The target is an *Aureimonas* (S)-ureidoglycine aminohydrolase cupin domain-containing protein: MTMPIFNISDDIDLTPAMPAQGREGGSYRRQIWQDSTENGTIIAVWKAESGIYNYPGRDLEETFVVVEGEAIYSQADETPVTIGPGTIVSIAKGVPSRLEILSPFRKLATVIPKP

The starting binder is a 126-residue nanobody: QVQLVESGGGLVQAGGSLRLSCAVSGRVSPWARFGWFRQAPGKEREFVATIIEILSEILYADSVKGRFTISRDTAKNMVFLQMNSLKIEDTALYYCAVGGRSTGDYRLREEDVDYWGQGTQVTVSS

Modelled complex:
Amino acid sequence: MTMPIFNISDDIDLTPAMPAQGREGGSYRRQIWQDSTENGTIIAVWKAESGIYNYPGRDLEETFVVVEGEAIYSQADETPVTIGPGTIVSIAKGVPSRLEILSPFRKLATVIPKP
Amino acid sequence: QVQLVESGGGLVQAGGSLRLSCAVSGRVSPWARFGWFRQAPGKEREFVATIIEILSEILYADSVKGRFTISRDTAKNMVFLQMNSLKIEDTALYYCAVGGRSTGDYRLREEDVDYWGQGTQVTVSS
């Protein structure tokens, strides 16, 4: 086991900056830590270009804090809100969400698979 | 301890369709990256597609975008590659592959693969 040290401001290379299918922008996940147990919980920094990122209900829970940038964010049918640095969001298993990234964006996330 | 067995290859006319299957045995992480690679005679093995189902992330090589679709059925422990509008240039030995977690981007690179299948031949004729 090594102790990964990562500064949240570290440059994250998006190359190749290819949008994933169903997403309008390129994004990158830098995994900081992963639990080696049965669930495989991870802690990661997610960096993204401006664009719309639609997520279906997934077999995971996620909690994130925005560390850079602004986005318009909603879960399910709820009214969208603007989120920015310091905002903490929790996403329950199966809840769809939408992130409209307005500026170069980073979040620190804990992601817990819940199959 | 993970095994991958491809099937569904064969001879098909250009413009046709073919569906490849990959049976997965053994336990895999929910973060596993599954992918398809291919190798034409005399060429290096090249990336075709990757899926990470838990994240709903799918990536394709430019040469197959719009024609090929990767999917996974976790209940049946299967990975699929639907190939439409096949071209003679798609002739190759197709490999199913799986890699564990990565500290990098979402793509599955050949150096990140933990287990390879034996391959299944796809031959596209004019």

The site spans target strands carrying Ser27 to Gln31, Ile42, Leu60, Val111 and Pro113, plus loops around Arg23, Asn39 and Arg58. All three binding loops of the nanobody (CDR1, CDR2 and CDR3) reach it. Numbering is sequential along each chain, not an antibody scheme. All structures and binding effects here are computed predictions, not experimental measurements.

## Design 1: positions 30, 54 and 107

Changing proline 30 to valine, isoleucine 54 to asparagine and arginine 107 to phenylalanine appears to impair predicted binding. Originally, binder Pro30 and Ile54 both rest against target Pro113. Disturbing that nonpolar patch may hurt, but the variant has no reliable pose. The starting nanobody remains the current lead.

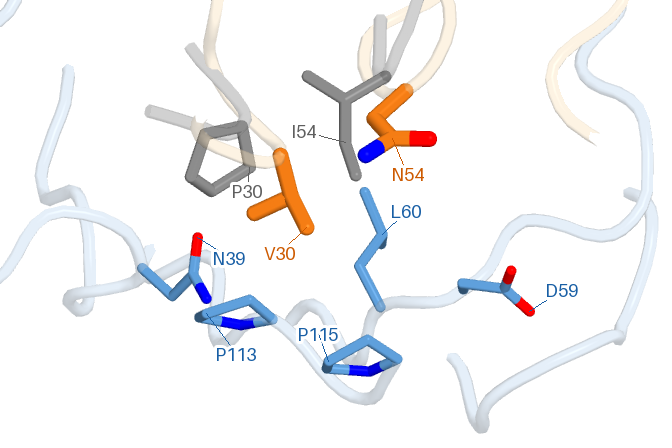
Edits at 30 and 54 near target Asn39, Leu60 and Pro113, with old side chains gray, new ones orange and target residues blue. The close-ups each come from a single predicted structure, whose polar contacts are dashed; the text goes by what most predictions agree on, which may be fewer bonds.

## Design 2: positions 33 and 56

The binder with arginine 33 to alanine and serine 56 to glycine is predicted to underperform the current lead. Binder Arg33 has no lasting contact, while Ser56 hydrogen-bonds through its backbone to target Arg23. Glycine might loosen CDR2, though the new contacts are uncertain.

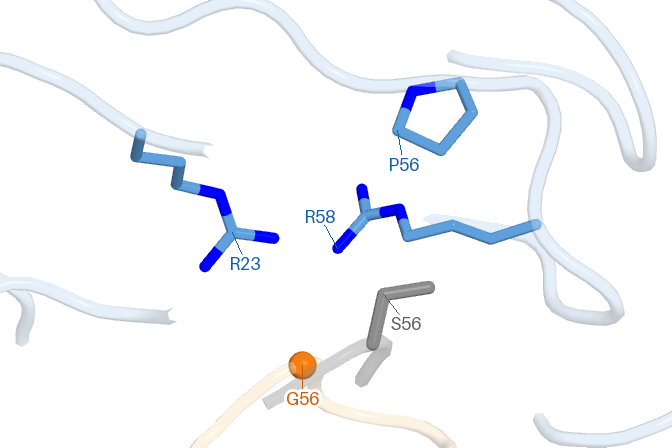
Serine 56 to glycine near target Arg23, Pro56 and Arg58.

## Design 3: positions 58 and 104

Against the current lead, isoleucine 58 to glycine with glycine 104 to arginine lowers predicted affinity. Binder Ile58 pairs backbones with target Gln21, and Gly104 grazes target Tyr28 and Arg29. Added flexibility or crowding could be responsible, but no dependable pose emerges.

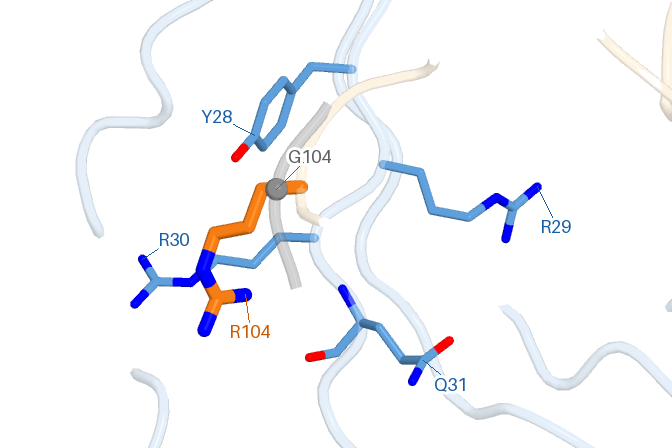
Glycine 104 to arginine, overlaid on the earlier pose beside target Tyr28 to Gln31.

## Design 4: position 29

Swapped into the current lead, serine 29 to proline impairs modelled binding. The serine has no stable target partner and the variant cannot be placed reliably, so contacts do not explain the loss.

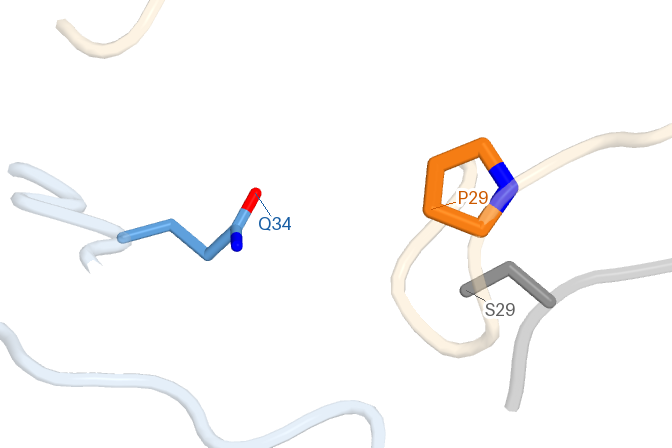
Serine 29 to proline near target Gln34.

## Design 5: positions 56 and 57

The predicted effect of serine 56 to lysine with glutamate 57 to aspartate is a large improvement. Both positions keep their bonds to target Arg23, a backbone hydrogen bond and a salt bridge respectively. The longer lysine lies against target Arg58 as well as Pro56.

Elsewhere, binder Gly104 gains a backbone hydrogen bond with target Arg29, while binder Arg101 leaves target Gln34. The fit may improve across two loops, though neither edit can be credited alone. This becomes the current lead.

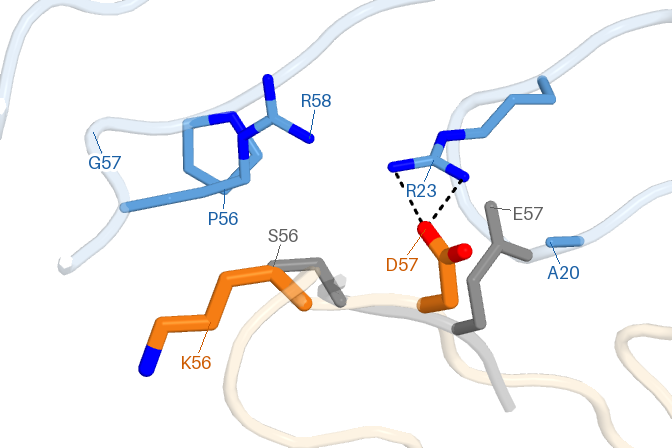
Edits at 56 and 57 near target Arg23, Pro56 and Arg58.

## Design 6: positions 54 and 55

Changing isoleucine 54 to serine and leucine 55 to aspartate appears to impair predicted binding severely. Binder Ile54 sits against target Asp59 and Pro113, and Leu55 brushes target Leu60 and nearby arginines. Small polar replacements probably cover this surface poorly, although their placement is unresolved.

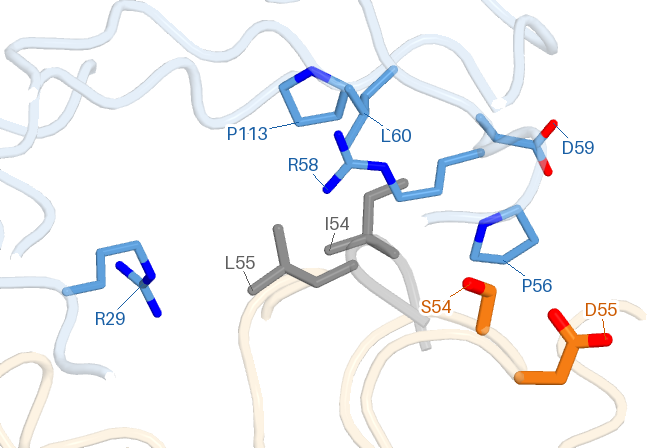
Edits at 54 and 55, overlaid on the earlier pose near target Asp59, Leu60 and Pro113.

## Design 7: positions 55, 57 and 106

The binder with leucine 55 to threonine, aspartate 57 to glycine and tyrosine 106 to leucine is predicted to fall far behind the current lead. Glycine cannot form the salt bridge to target Arg23, and the ring that met target Ala20 and Ser27 is gone. With no trustworthy pose, any of the three edits could matter.

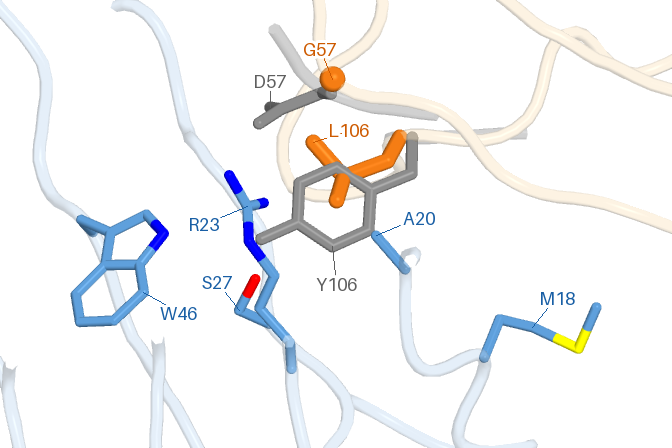
Edits at 57 and 106, overlaid on the earlier pose near target Ala20, Arg23 and Ser27.

## Design 8: position 102

With the current lead as baseline, serine 102 to threonine raises predicted affinity. Serine has no steady partner, whereas threonine hydrogen-bonds to target Gln31, perhaps because its extra methyl group orients the hydroxyl. Binder Arg27 also gains a salt bridge to target Glu38, while binder Asp105 eases off target Tyr28. The edit is carried forward.

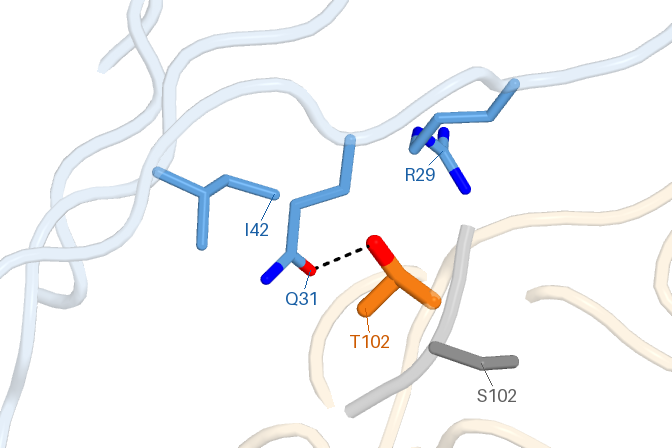
Serine 102 to threonine near target Gln31 and Ile42, with the old binder overlaid on the new pose.

## Design 9: positions 102, 105 and 107

Introduced together, threonine 102 to tryptophan, aspartate 105 to glutamate and arginine 107 to valine sharply impair modelled binding. The tryptophan reaches target Ile42 and the glutamate meets target Tyr28, but binder positions 102 and 103 both lose hydrogen bonds to target Gln31. The valine only skims target Met18, where arginine nestled. The new packing apparently cannot repay these losses.

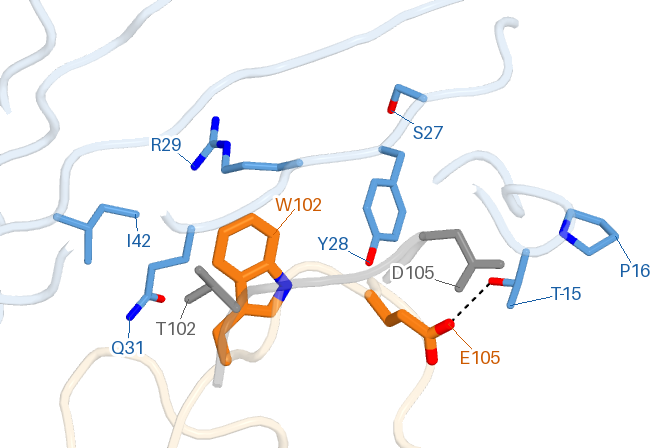
Edits at 102 and 105 near target Tyr28, Gln31 and Ile42.

## Design 10: positions 57, 59 and 106

The effect of aspartate 57 to serine, leucine 59 to aspartate and tyrosine 106 to arginine is a large reduction in predicted binding. The edits remove the acid paired with target Arg23 and put charges where the binder leaned on target Met18 and Arg29. Each is plausibly costly, but the variant's pose is uncertain.

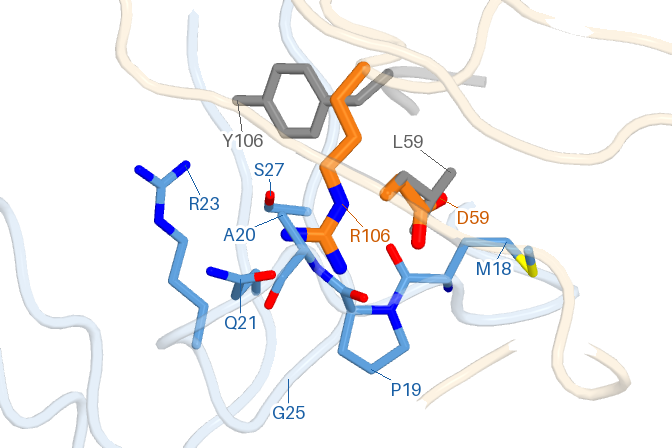
Edits at 59 and 106, overlaid on the earlier pose near target Met18, Ala20 and Ser27.

## Design 11: position 30

Changing proline 30 to alanine appears to leave predicted binding about the same. Proline lightly touches target Glu38 and Asn39, while alanine's backbone hydrogen-bonds to both. Lost rigidity may offset those bonds, and the current lead keeps proline.

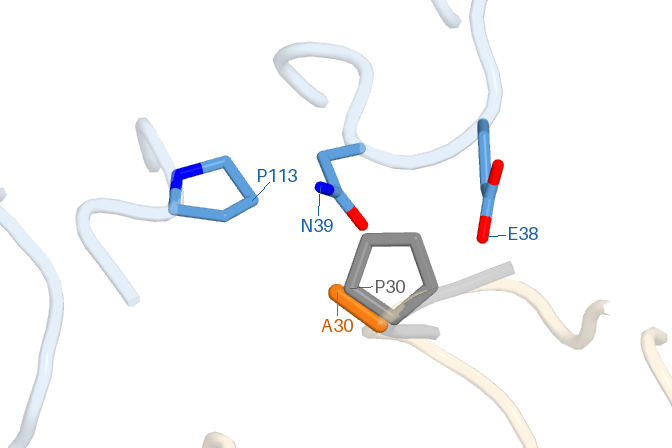
Proline 30 to alanine near target Glu38, Asn39 and Pro113.

## Design 12: positions 55 and 102

The binder with leucine 55 to glutamate and threonine 102 to serine is expected to underperform the current lead. Glutamate turns glancing contacts with target Arg29 and Arg58 into salt bridges. However, both hydrogen bonds to target Gln31 disappear, and binder Glu53 approaches the like-charged target Asp59. Undoing the earlier threonine gain probably contributes, so glutamate's own effect is unknown.

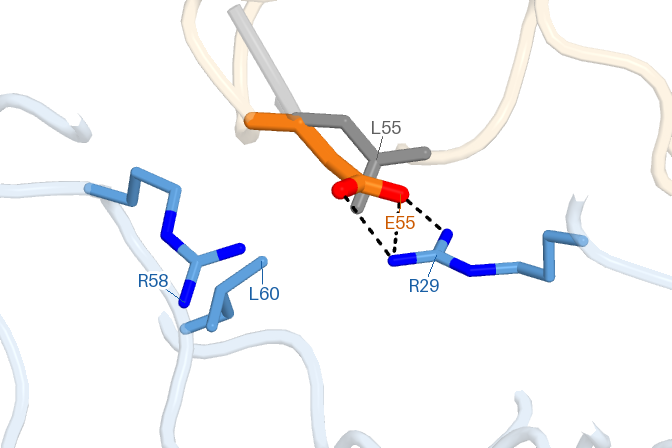
Leucine 55 to glutamate near target Arg29, Arg58 and Leu60.

## Design 13: positions 104 and 105

Relative to the current lead, glycine 104 to proline with aspartate 105 to glutamate greatly lowers predicted affinity. Proline, which lacks a backbone NH, loses glycine's hydrogen bond with target Arg29. The glutamate settles against target Tyr28, but the salt bridge to target Arg23 and a bond to target Gln31 vanish, suggesting wider disruption.

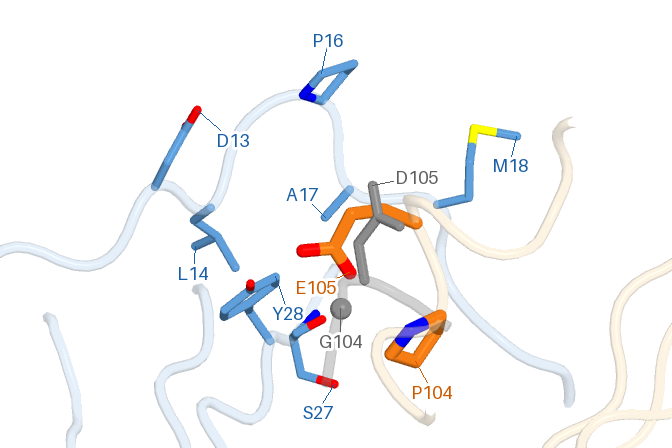
Edits at 104 and 105 near target Ser27 and Tyr28.

## Design 14: position 103

Placed in the current lead, threonine 103 to aspartate barely alters modelled binding. Threonine contacts target Tyr28 and bonds to the target Gln31 backbone, whereas aspartate simply rests on Gln31. A new backbone bond from binder Thr102 to target Arg29 may compensate. The current lead is unchanged.

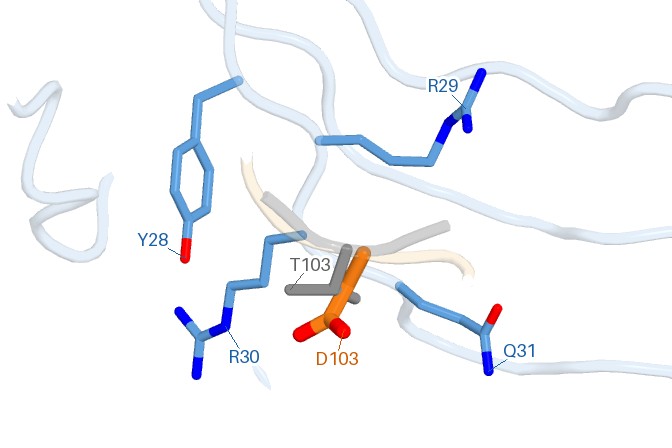
Threonine 103 to aspartate beside target Tyr28 to Gln31.

## Design 15: positions 55, 57 and 104

The computed effect of leucine 55 to valine, aspartate 57 to valine and glycine 104 to aspartate is a steep drop in binding. Valine cannot replace the salt bridge to target Arg23, and a side chain at 104 may crowd the backbone pairing with target Arg29. No firm pose is available to check either idea.

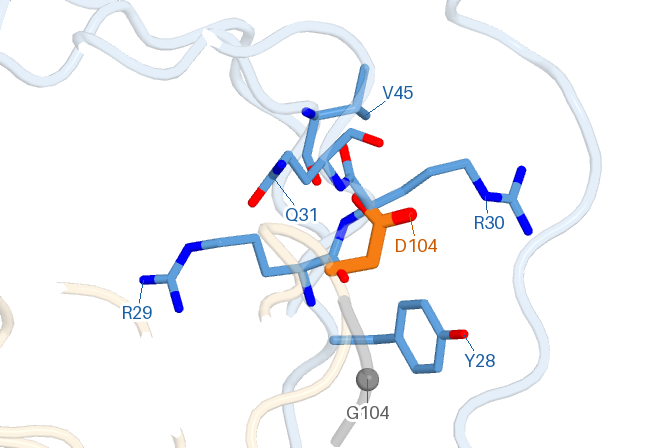
Glycine 104 to aspartate, overlaid on the earlier pose beside target Tyr28 to Gln31.

## Design 16: positions 54, 103 and 106

Changing isoleucine 54 to leucine, threonine 103 to aspartate and tyrosine 106 to valine appears to improve predicted binding. The leucine keeps target Pro113 and trades target Asp59 for Leu60, plausibly a better nonpolar match. The aspartate lies against target Arg30 and Gln31, retaining the bond to Gln31's backbone. The valine meets target Ala20, replacing tyrosine's contacts with target Arg29 and Trp46. Aspartate alone was neutral and the other edits are not isolated, so credit goes to the combination, which is kept.

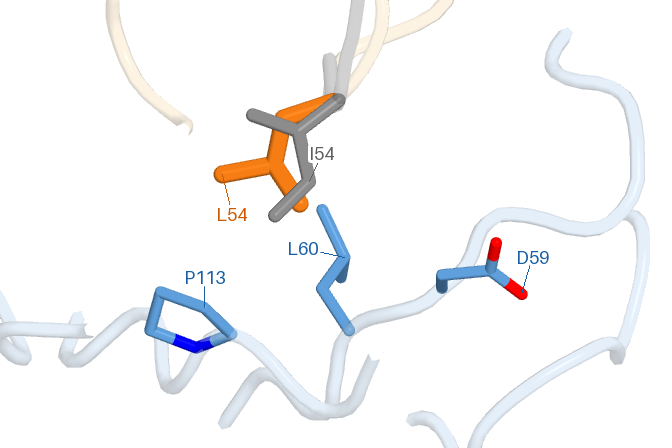
Isoleucine 54 to leucine near target Asp59, Leu60 and Pro113.

## What the target favors

Design 16 is the best overall, predicted to bind far better than the start. It carries Leu54, Lys56, Asp57, Thr102, Asp103 and Val106: QVQLVESGGGLVQAGGSLRLSCAVSGRVSPWARFGWFRQAPGKEREFVATIIELLKDILYADSVKGRFTISRDTAKNMVFLQMNSLKIEDTALYYCAVGGRTDGDVRLREEDVDYWGQGTQVTVSS

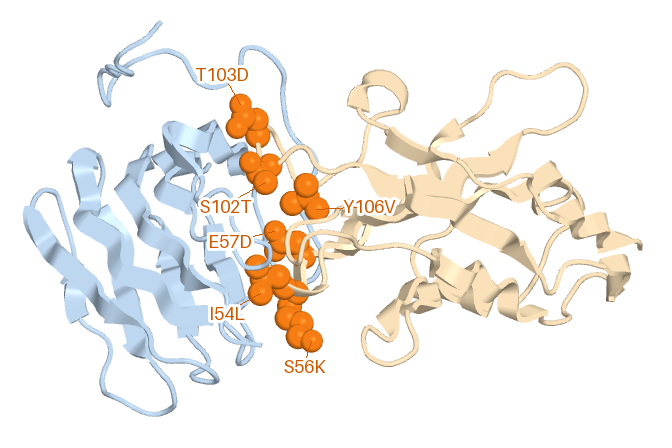
The final complex, with the target pale blue, the binder pale orange and changed side chains as orange spheres.

The predictions favor nonpolar cover around target Pro113, supplied by binder Leu54 and the never-edited Trp31, which also contacts target Ile42 and Val111. In CDR2, they favor lysine at 56 together with aspartate at 57 facing target Arg23, while binder Ile58 and Leu59 hold target Gln21 and Met18.

In CDR3, they favor threonine at 102 and a small polar residue at 103 to bond with target Gln31, then glycine at 104 against the backbone of target Arg29. Binder position 106 need not be aromatic.

Designs that make binder position 54 polar, remove the acid at 57 or replace Gly104 all fare worse, though always alongside other edits. Proline at binder position 29 is unfavorable on its own. Extra contacts alone do not ensure better predicted binding, especially when existing hydrogen bonds are lost along the way.